# Designing a nanobody against a phage protein from Chlamydiia

Target sequence: MENKFTWGDPVVIAKNAPLNFHPGEFASVCGFYKISSEEGAKEFQCKLGDWVYTVEFSDRSDIQIAELYLEKYDAK

Starting nanobody, numbered sequentially along the chain: QVQLQESGGGLEQAGDSLRLSCAASGLIPNVLANGWFRQAPGKEREFVAYIKTSDGNTYYTNSVKGRFTISRDNAKNTVYLQMNSLKPEDTAVYYCARLAKIPGSPNGRGKFYWGQGTQVTVSS

Modelled complex:
Amino acid sequence: MENKFTWGDPVVIAKNAPLNFHPGEFASVCGFYKISSEEGAKEFQCKLGDWVYTVEFSDRSDIQIAELYLEKYDAK
Amino acid sequence: QVQLQESGGGLEQAGDSLRLSCAASGLIPNVLANGWFRQAPGKEREFVAYIKTSDGNTYYTNSVKGRFTISRDNAKNTVYLQMNSLKPEDTAVYYCARLAKIPGSPNGRGKFYWGQGTQVTVSS
């Protein structure tokens, strides 16, 4: 499965994401990797082969988050 | 260590225009994106504008759409924020930022470089 986002993409955290993932906030993609272990899949509540992203927020903090909680930032 | 420096801030009247510039003190290789952020007194820093290097697409927070324009001059290694129709609520310290790939990173992780900020004050 191809990753939806890549380095530098602007994203917004989905409004249905858990509060600790900063739902609704703007972030920038600064890393990504494909889940390759059962432990990783469990940690991010996703499946083997799914994508996890490192995203950085305006306050310079970052999190790792599964692709299903990321939405493309609307350019218009 | 490479530093970003904003310039062009100042005191303006509502309705005026102002252009901010962001220059780097040295080469930052593999720039992925450039952005402008702002922090008003007593508030958290917020996103204002963003431009991707790969396709030149621009993105804005809703309160500045149609008024602010981000642009990049590659020859001068400089990023601009053109601010038109200024409002008192635009008063803030404005920071530029650049996202660049960290050389040699196993997963190609990016790093933001941040400027030191420039004050923009808009009186009514």

Every structure and binding outcome here is a computational prediction, and none comes from an assay.

## Step 1: L99P

The binder's L99, in CDR3, grazes the target's G8, S28, V29 and C30. Is L99P a predicted improvement or regression over the incumbent, the best design so far?

A large regression, with no reliable binding pose. Proline lacks a backbone NH and restricts the chain, so it may distort the base of CDR3.

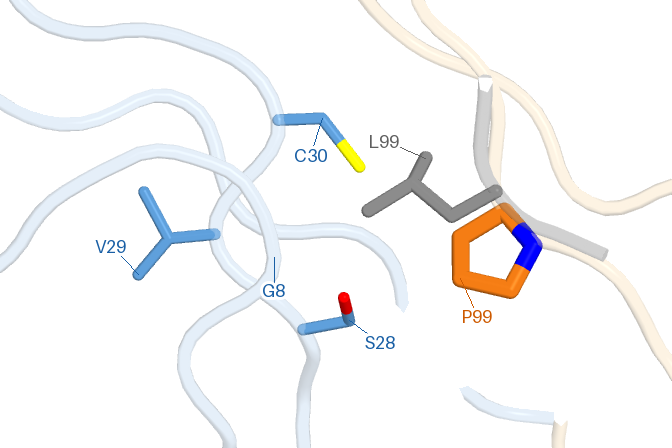
L99P beside target G8, S28, V29 and C30, with the old side chain gray, the new one orange and target residues blue. These views use one predicted model apiece and draw its polar contacts as dashes; some don't hold up in repeat predictions, and the text doesn't count them.

## Step 2: Y59L

The binder's Y59, in CDR2, rests against target P10, Y73 and A75. Is Y59L predicted to bind more strongly?

No, more weakly, and its placement is uncertain. Leucine probably cannot cover these residues as a flat aromatic ring does.

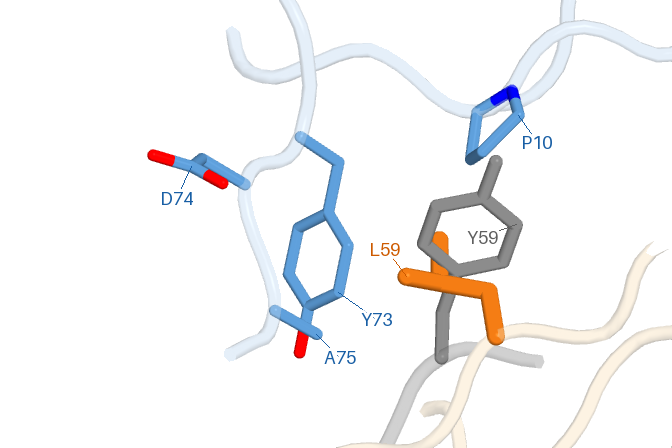
Y59L with target P10, Y73, D74 and A75.

## Step 3: L99W

The binder's L99 lies at the edge of target G8 and S28 to C30. How would you characterise the predicted outcome of L99W?

Severely impaired binding, with no dependable pose. The indole ring may be too bulky for the space.

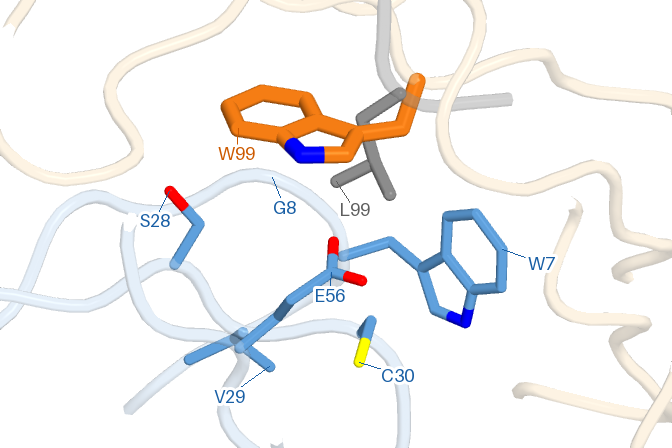
L99W with target W7, G8, S28, V29, C30 and E56.

## Step 4: R109H

The binder's R109, in CDR3, forms a salt bridge with target D62. Might R109H make this a weaker binder?

Not weaker in the prediction, just equivalent. Histidine loses the bridge and only brushes target W7, C30, G31 and T54. Binder F112 gains contact with C30, and binder W114 a hydrogen bond to E56, which may compensate. The incumbent keeps R109.

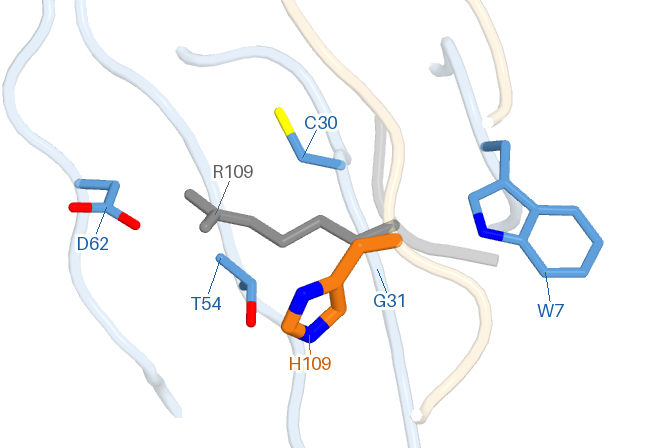
R109H with target W7, C30, G31, T54 and D62.

## Step 5: A33T

The binder's A33, in CDR1, lightly touches target G8. Does A33T disrupt the modelled association?

Yes, and the pose becomes uncertain. Threonine's branched side chain may crowd a position that suits a methyl group.

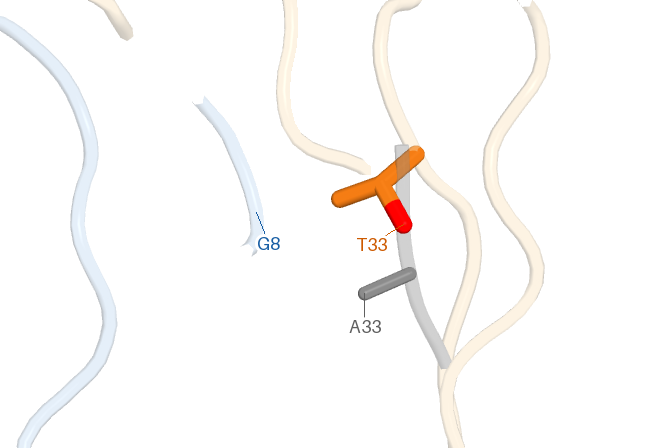
A33T with target G8.

## Step 6: L99H

Imagine the incumbent with only L99H, replacing the leucine that skirts target G8 and S28 to C30. How would its predicted affinity compare?

It is lower, with no trustworthy pose. Like tryptophan, histidine puts a rigid ring where a flexible, nonpolar side chain seems to fit better.

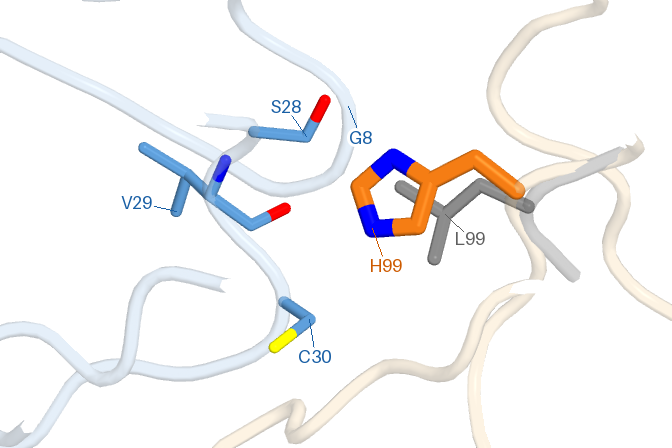
L99H laid onto the earlier design's pose, with target G8, S28, V29 and C30.

## Step 7: L32V

The binder's L32, in CDR1, leans on target W7. Is L32V an improvement or a regression in predicted binding?

An improvement, and it becomes the incumbent. Valine keeps the W7 contact. Binder A33 now settles against target G8, binder R109 meets T54, and binder N107 makes a backbone hydrogen bond with target F32. The shorter side chain may let the loops sit closer.

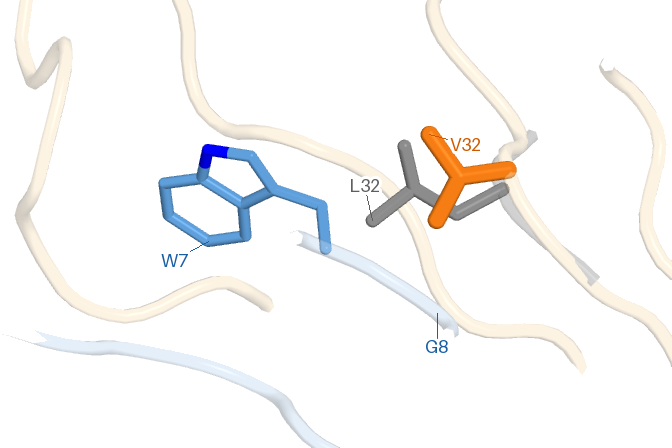
L32V with target W7 and G8.

## Step 8: G108R

The binder's G108, in CDR3, has only faint contact with target W7, C30, G31 and F32. Is G108R predicted to bind more strongly?

No, it appears comparable and is not kept. Arginine lies against target W7 and F32 and hydrogen-bonds to W7 through the backbone. Binder W114 loses contact with target S58, perhaps offsetting the gain.

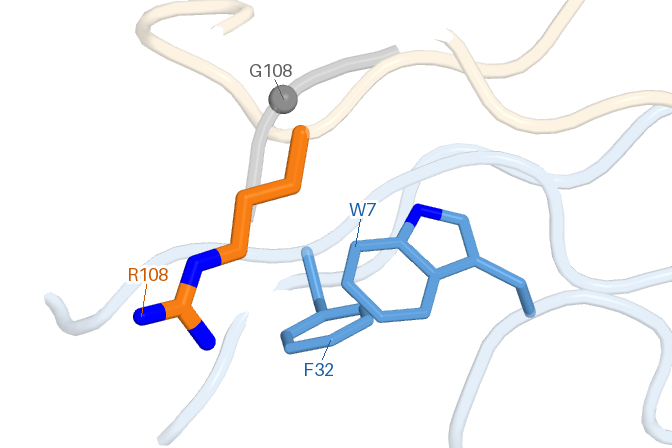
G108R with target W7 and F32.

## Step 9: G110A

The binder's G110, in CDR3, shares a backbone-to-backbone hydrogen bond with target C30. What is the predicted outcome of G110A?

Improved binding, so A110 joins V32 in the incumbent. Alanine keeps the bond and sets its methyl group against C30, and it may also stiffen the loop. This seems to outweigh losing the contact of binder A33 with G8 and the hydrogen bonds of binder N107 to F32 and W114 to E56.

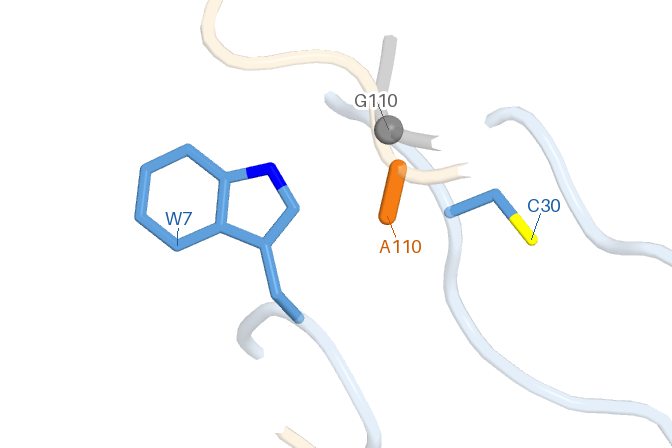
G110A with target W7 and C30.

## Step 10: A33L

The binder's A33 is again only just in touch with target G8. Could A33L make this a weaker binder?

Yes, it is predicted to be much weaker, and no convincing pose emerges. Together with A33T, this suggests little room for anything larger than alanine.

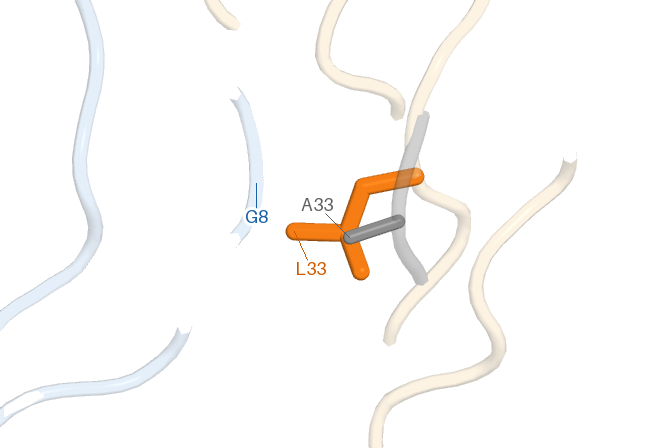
A33L with target G8.

## Step 11: Y50G

The binder's Y50, in CDR2, contacts target G8, P10, F26 and S28, hydrogen-bonding to S28 and the G8 backbone. Does Y50G disrupt the predicted association?

Yes, severely, leaving no reliable pose. Glycine offers neither ring nor hydroxyl, so it probably leaves a cavity and unpartnered polar groups.

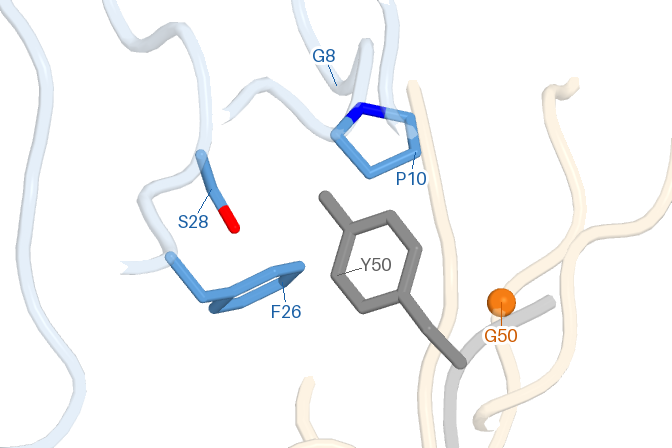
Y50G with target G8, P10, F26 and S28.

## Step 12: K52E + L99I + R109D + A110L

The binder's K52, in CDR2, forms a salt bridge with target D9 and touches P10. Binder L99, R109 and A110 all contact target C30, with A110 also hydrogen-bonded to it and R109 reaching T54 and pairing with D62. How would predicted affinity compare after K52E + L99I + R109D + A110L?

It is far lower, with no credible pose. Both charge reversals would face acidic target residues, and leucine may crowd C30, but no single replacement can be blamed.

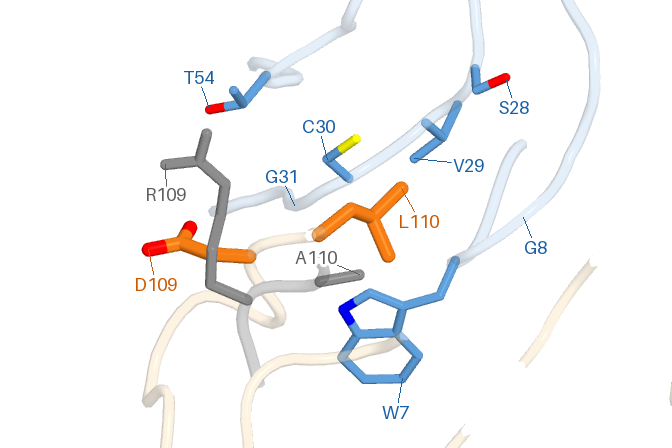
R109D + A110L laid onto the earlier design's pose, with target W7, G8, S28, V29, C30, G31 and T54.

## Step 13: T58V

The binder's T58, in CDR2, just brushes target A75. Is T58V a predicted improvement or regression?

Neither; it performs on par, and T58 stays. Valine makes no lasting contact with the target, so the position seems peripheral.

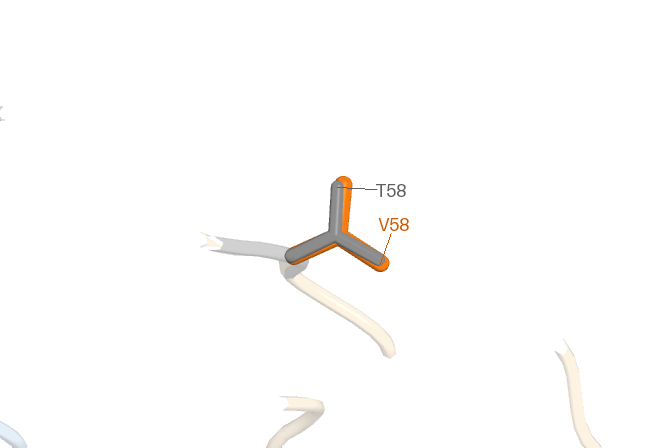
T58V, with no target residue close enough to draw.

## Step 14: K101F

The binder's K101, in CDR3, lies along target W7. Is K101F predicted to bind more strongly?

No, about equally, and it is not adopted. Phenylalanine also contacts W7, suggesting that nonpolar surface matters more here than charge. Binder R45 takes over a backbone hydrogen bond to target S58 from F47, and binder F112 gains one to E56. Binder K52 picks up target G8 as V32 loses it, and L99 loses C30.

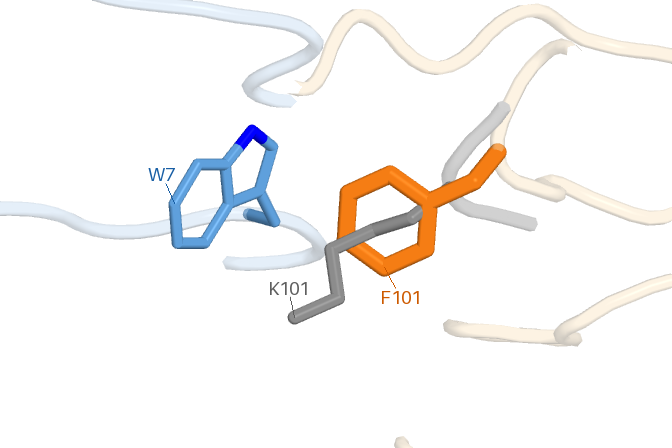
K101F with target W7.

## Step 15: P29S + V32L + K101F + G108R

The binder's P29, in CDR1, has no persistent target contact. Binder V32 touches target W7 and G8, K101 touches W7, and G108 makes a backbone hydrogen bond to W7. How would you characterise the predicted outcome of P29S + V32L + K101F + G108R?

Improved binding, and all four replacements enter the incumbent, restoring the original L32. S29 stays clear of the target, while L32, F101 and R108 all rest against W7, with the backbone bond retained. Binder L99 gains contact with target G8 and S28 as Y50 loosens against them, and the S58 hydrogen bond passes from binder F47 to R45.

Enclosing W7 is a plausible explanation. However, K101F and G108R were each neutral alone and L32V helped earlier, so no one replacement earns the credit.

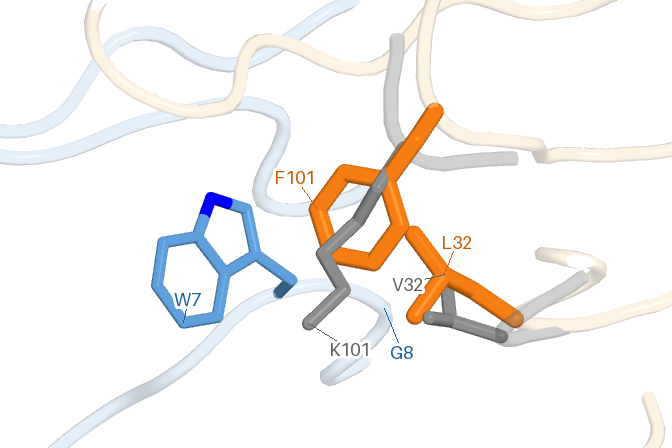
V32L + K101F with target W7 and G8.

## Step 16: F112I

The binder's F112, in CDR3, covers target S28 and E56. Might F112I make this a weaker binder?

Yes, much weaker in the prediction, with no settled pose. Branched isoleucine probably cannot lie across the target's strands as the flat ring does.

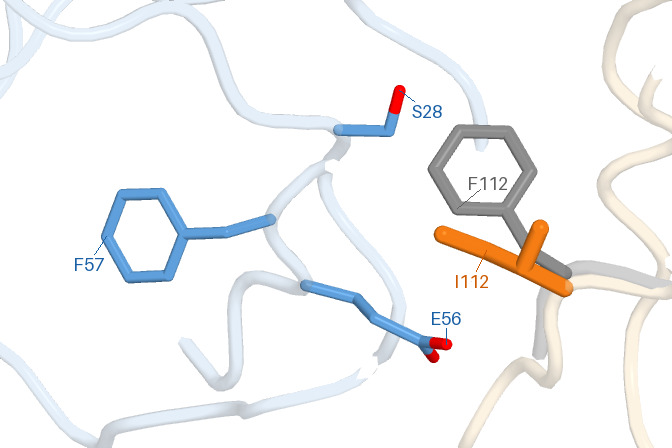
F112I laid onto the earlier design's pose, with target S28, E56 and F57.

## Step 17: L99P

The binder's L99 now sits against target G8 and S28. Does L99P disrupt the predicted association in this setting?

Yes, greatly, although a pose is still found. Proline only grazes S28, and binder R109 loses target C30, while binder L32 gains G8. Lost leucine packing and a constrained backbone are the likely costs.

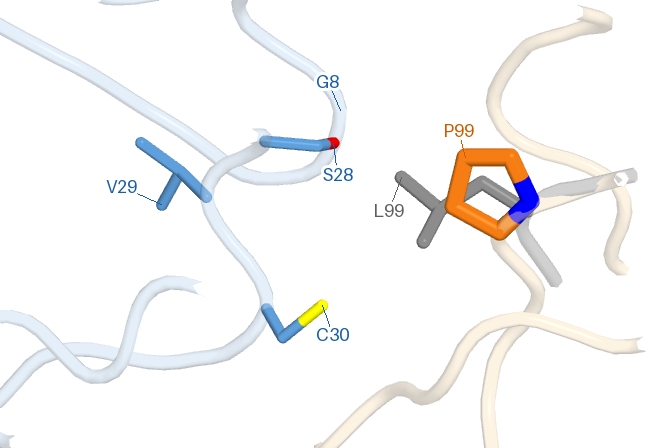
L99P with target G8, S28, V29 and C30.

## What this target wants from a binder

The best design comes from step 15 and differs from the start by P29S + K101F + G108R + G110A. It is predicted to bind far better than the start, with moderate confidence in the interface.

Final sequence: QVQLQESGGGLEQAGDSLRLSCAASGLISNVLANGWFRQAPGKEREFVAYIKTSDGNTYYTNSVKGRFTISRDNAKNTVYLQMNSLKPEDTAVYYCARLAFIPGSPNRRAKFYWGQGTQVTVSS

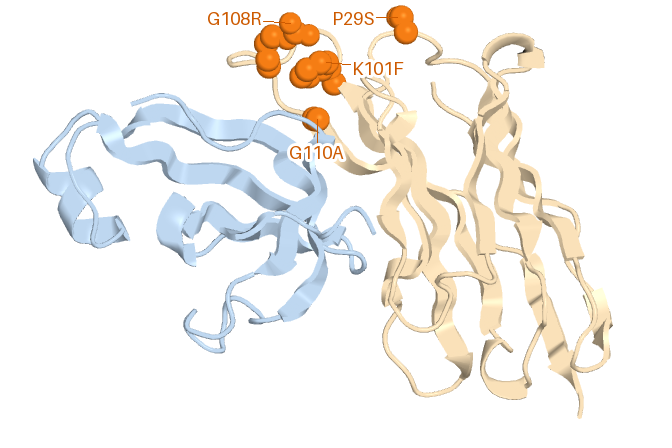
The final complex, with the target pale blue, the binder pale orange and side chains that differ from the start as orange spheres.

The predictions favor aromatic rings at three binder positions: Y50 over target P10 and F26, with hydrogen bonds to G8 and S28; Y59 against P10, Y73 and A75; and F112 over S28 and E56. Binder framework residues F37, F47 and W114 extend this surface, though they were never varied.

Around target W7, the predictions favor the nonpolar surfaces of binder L32, F101 and R108 in combination, with valine also suiting position 32. They prefer leucine at binder position 99 and alanine at 33 and 110, the latter bonding to the target's C30 backbone. Binder K52 and R109 complement target D9 and D62, although the neutral R109H result suggests the D62 bridge is dispensable.

The predictions disfavor removing the aromatic rings at 50, 59 or 112, enlarging position 33, and placing proline, histidine or tryptophan at 99. Acidic residues facing D9 and D62 also look unfavorable, though they were tried only alongside other replacements.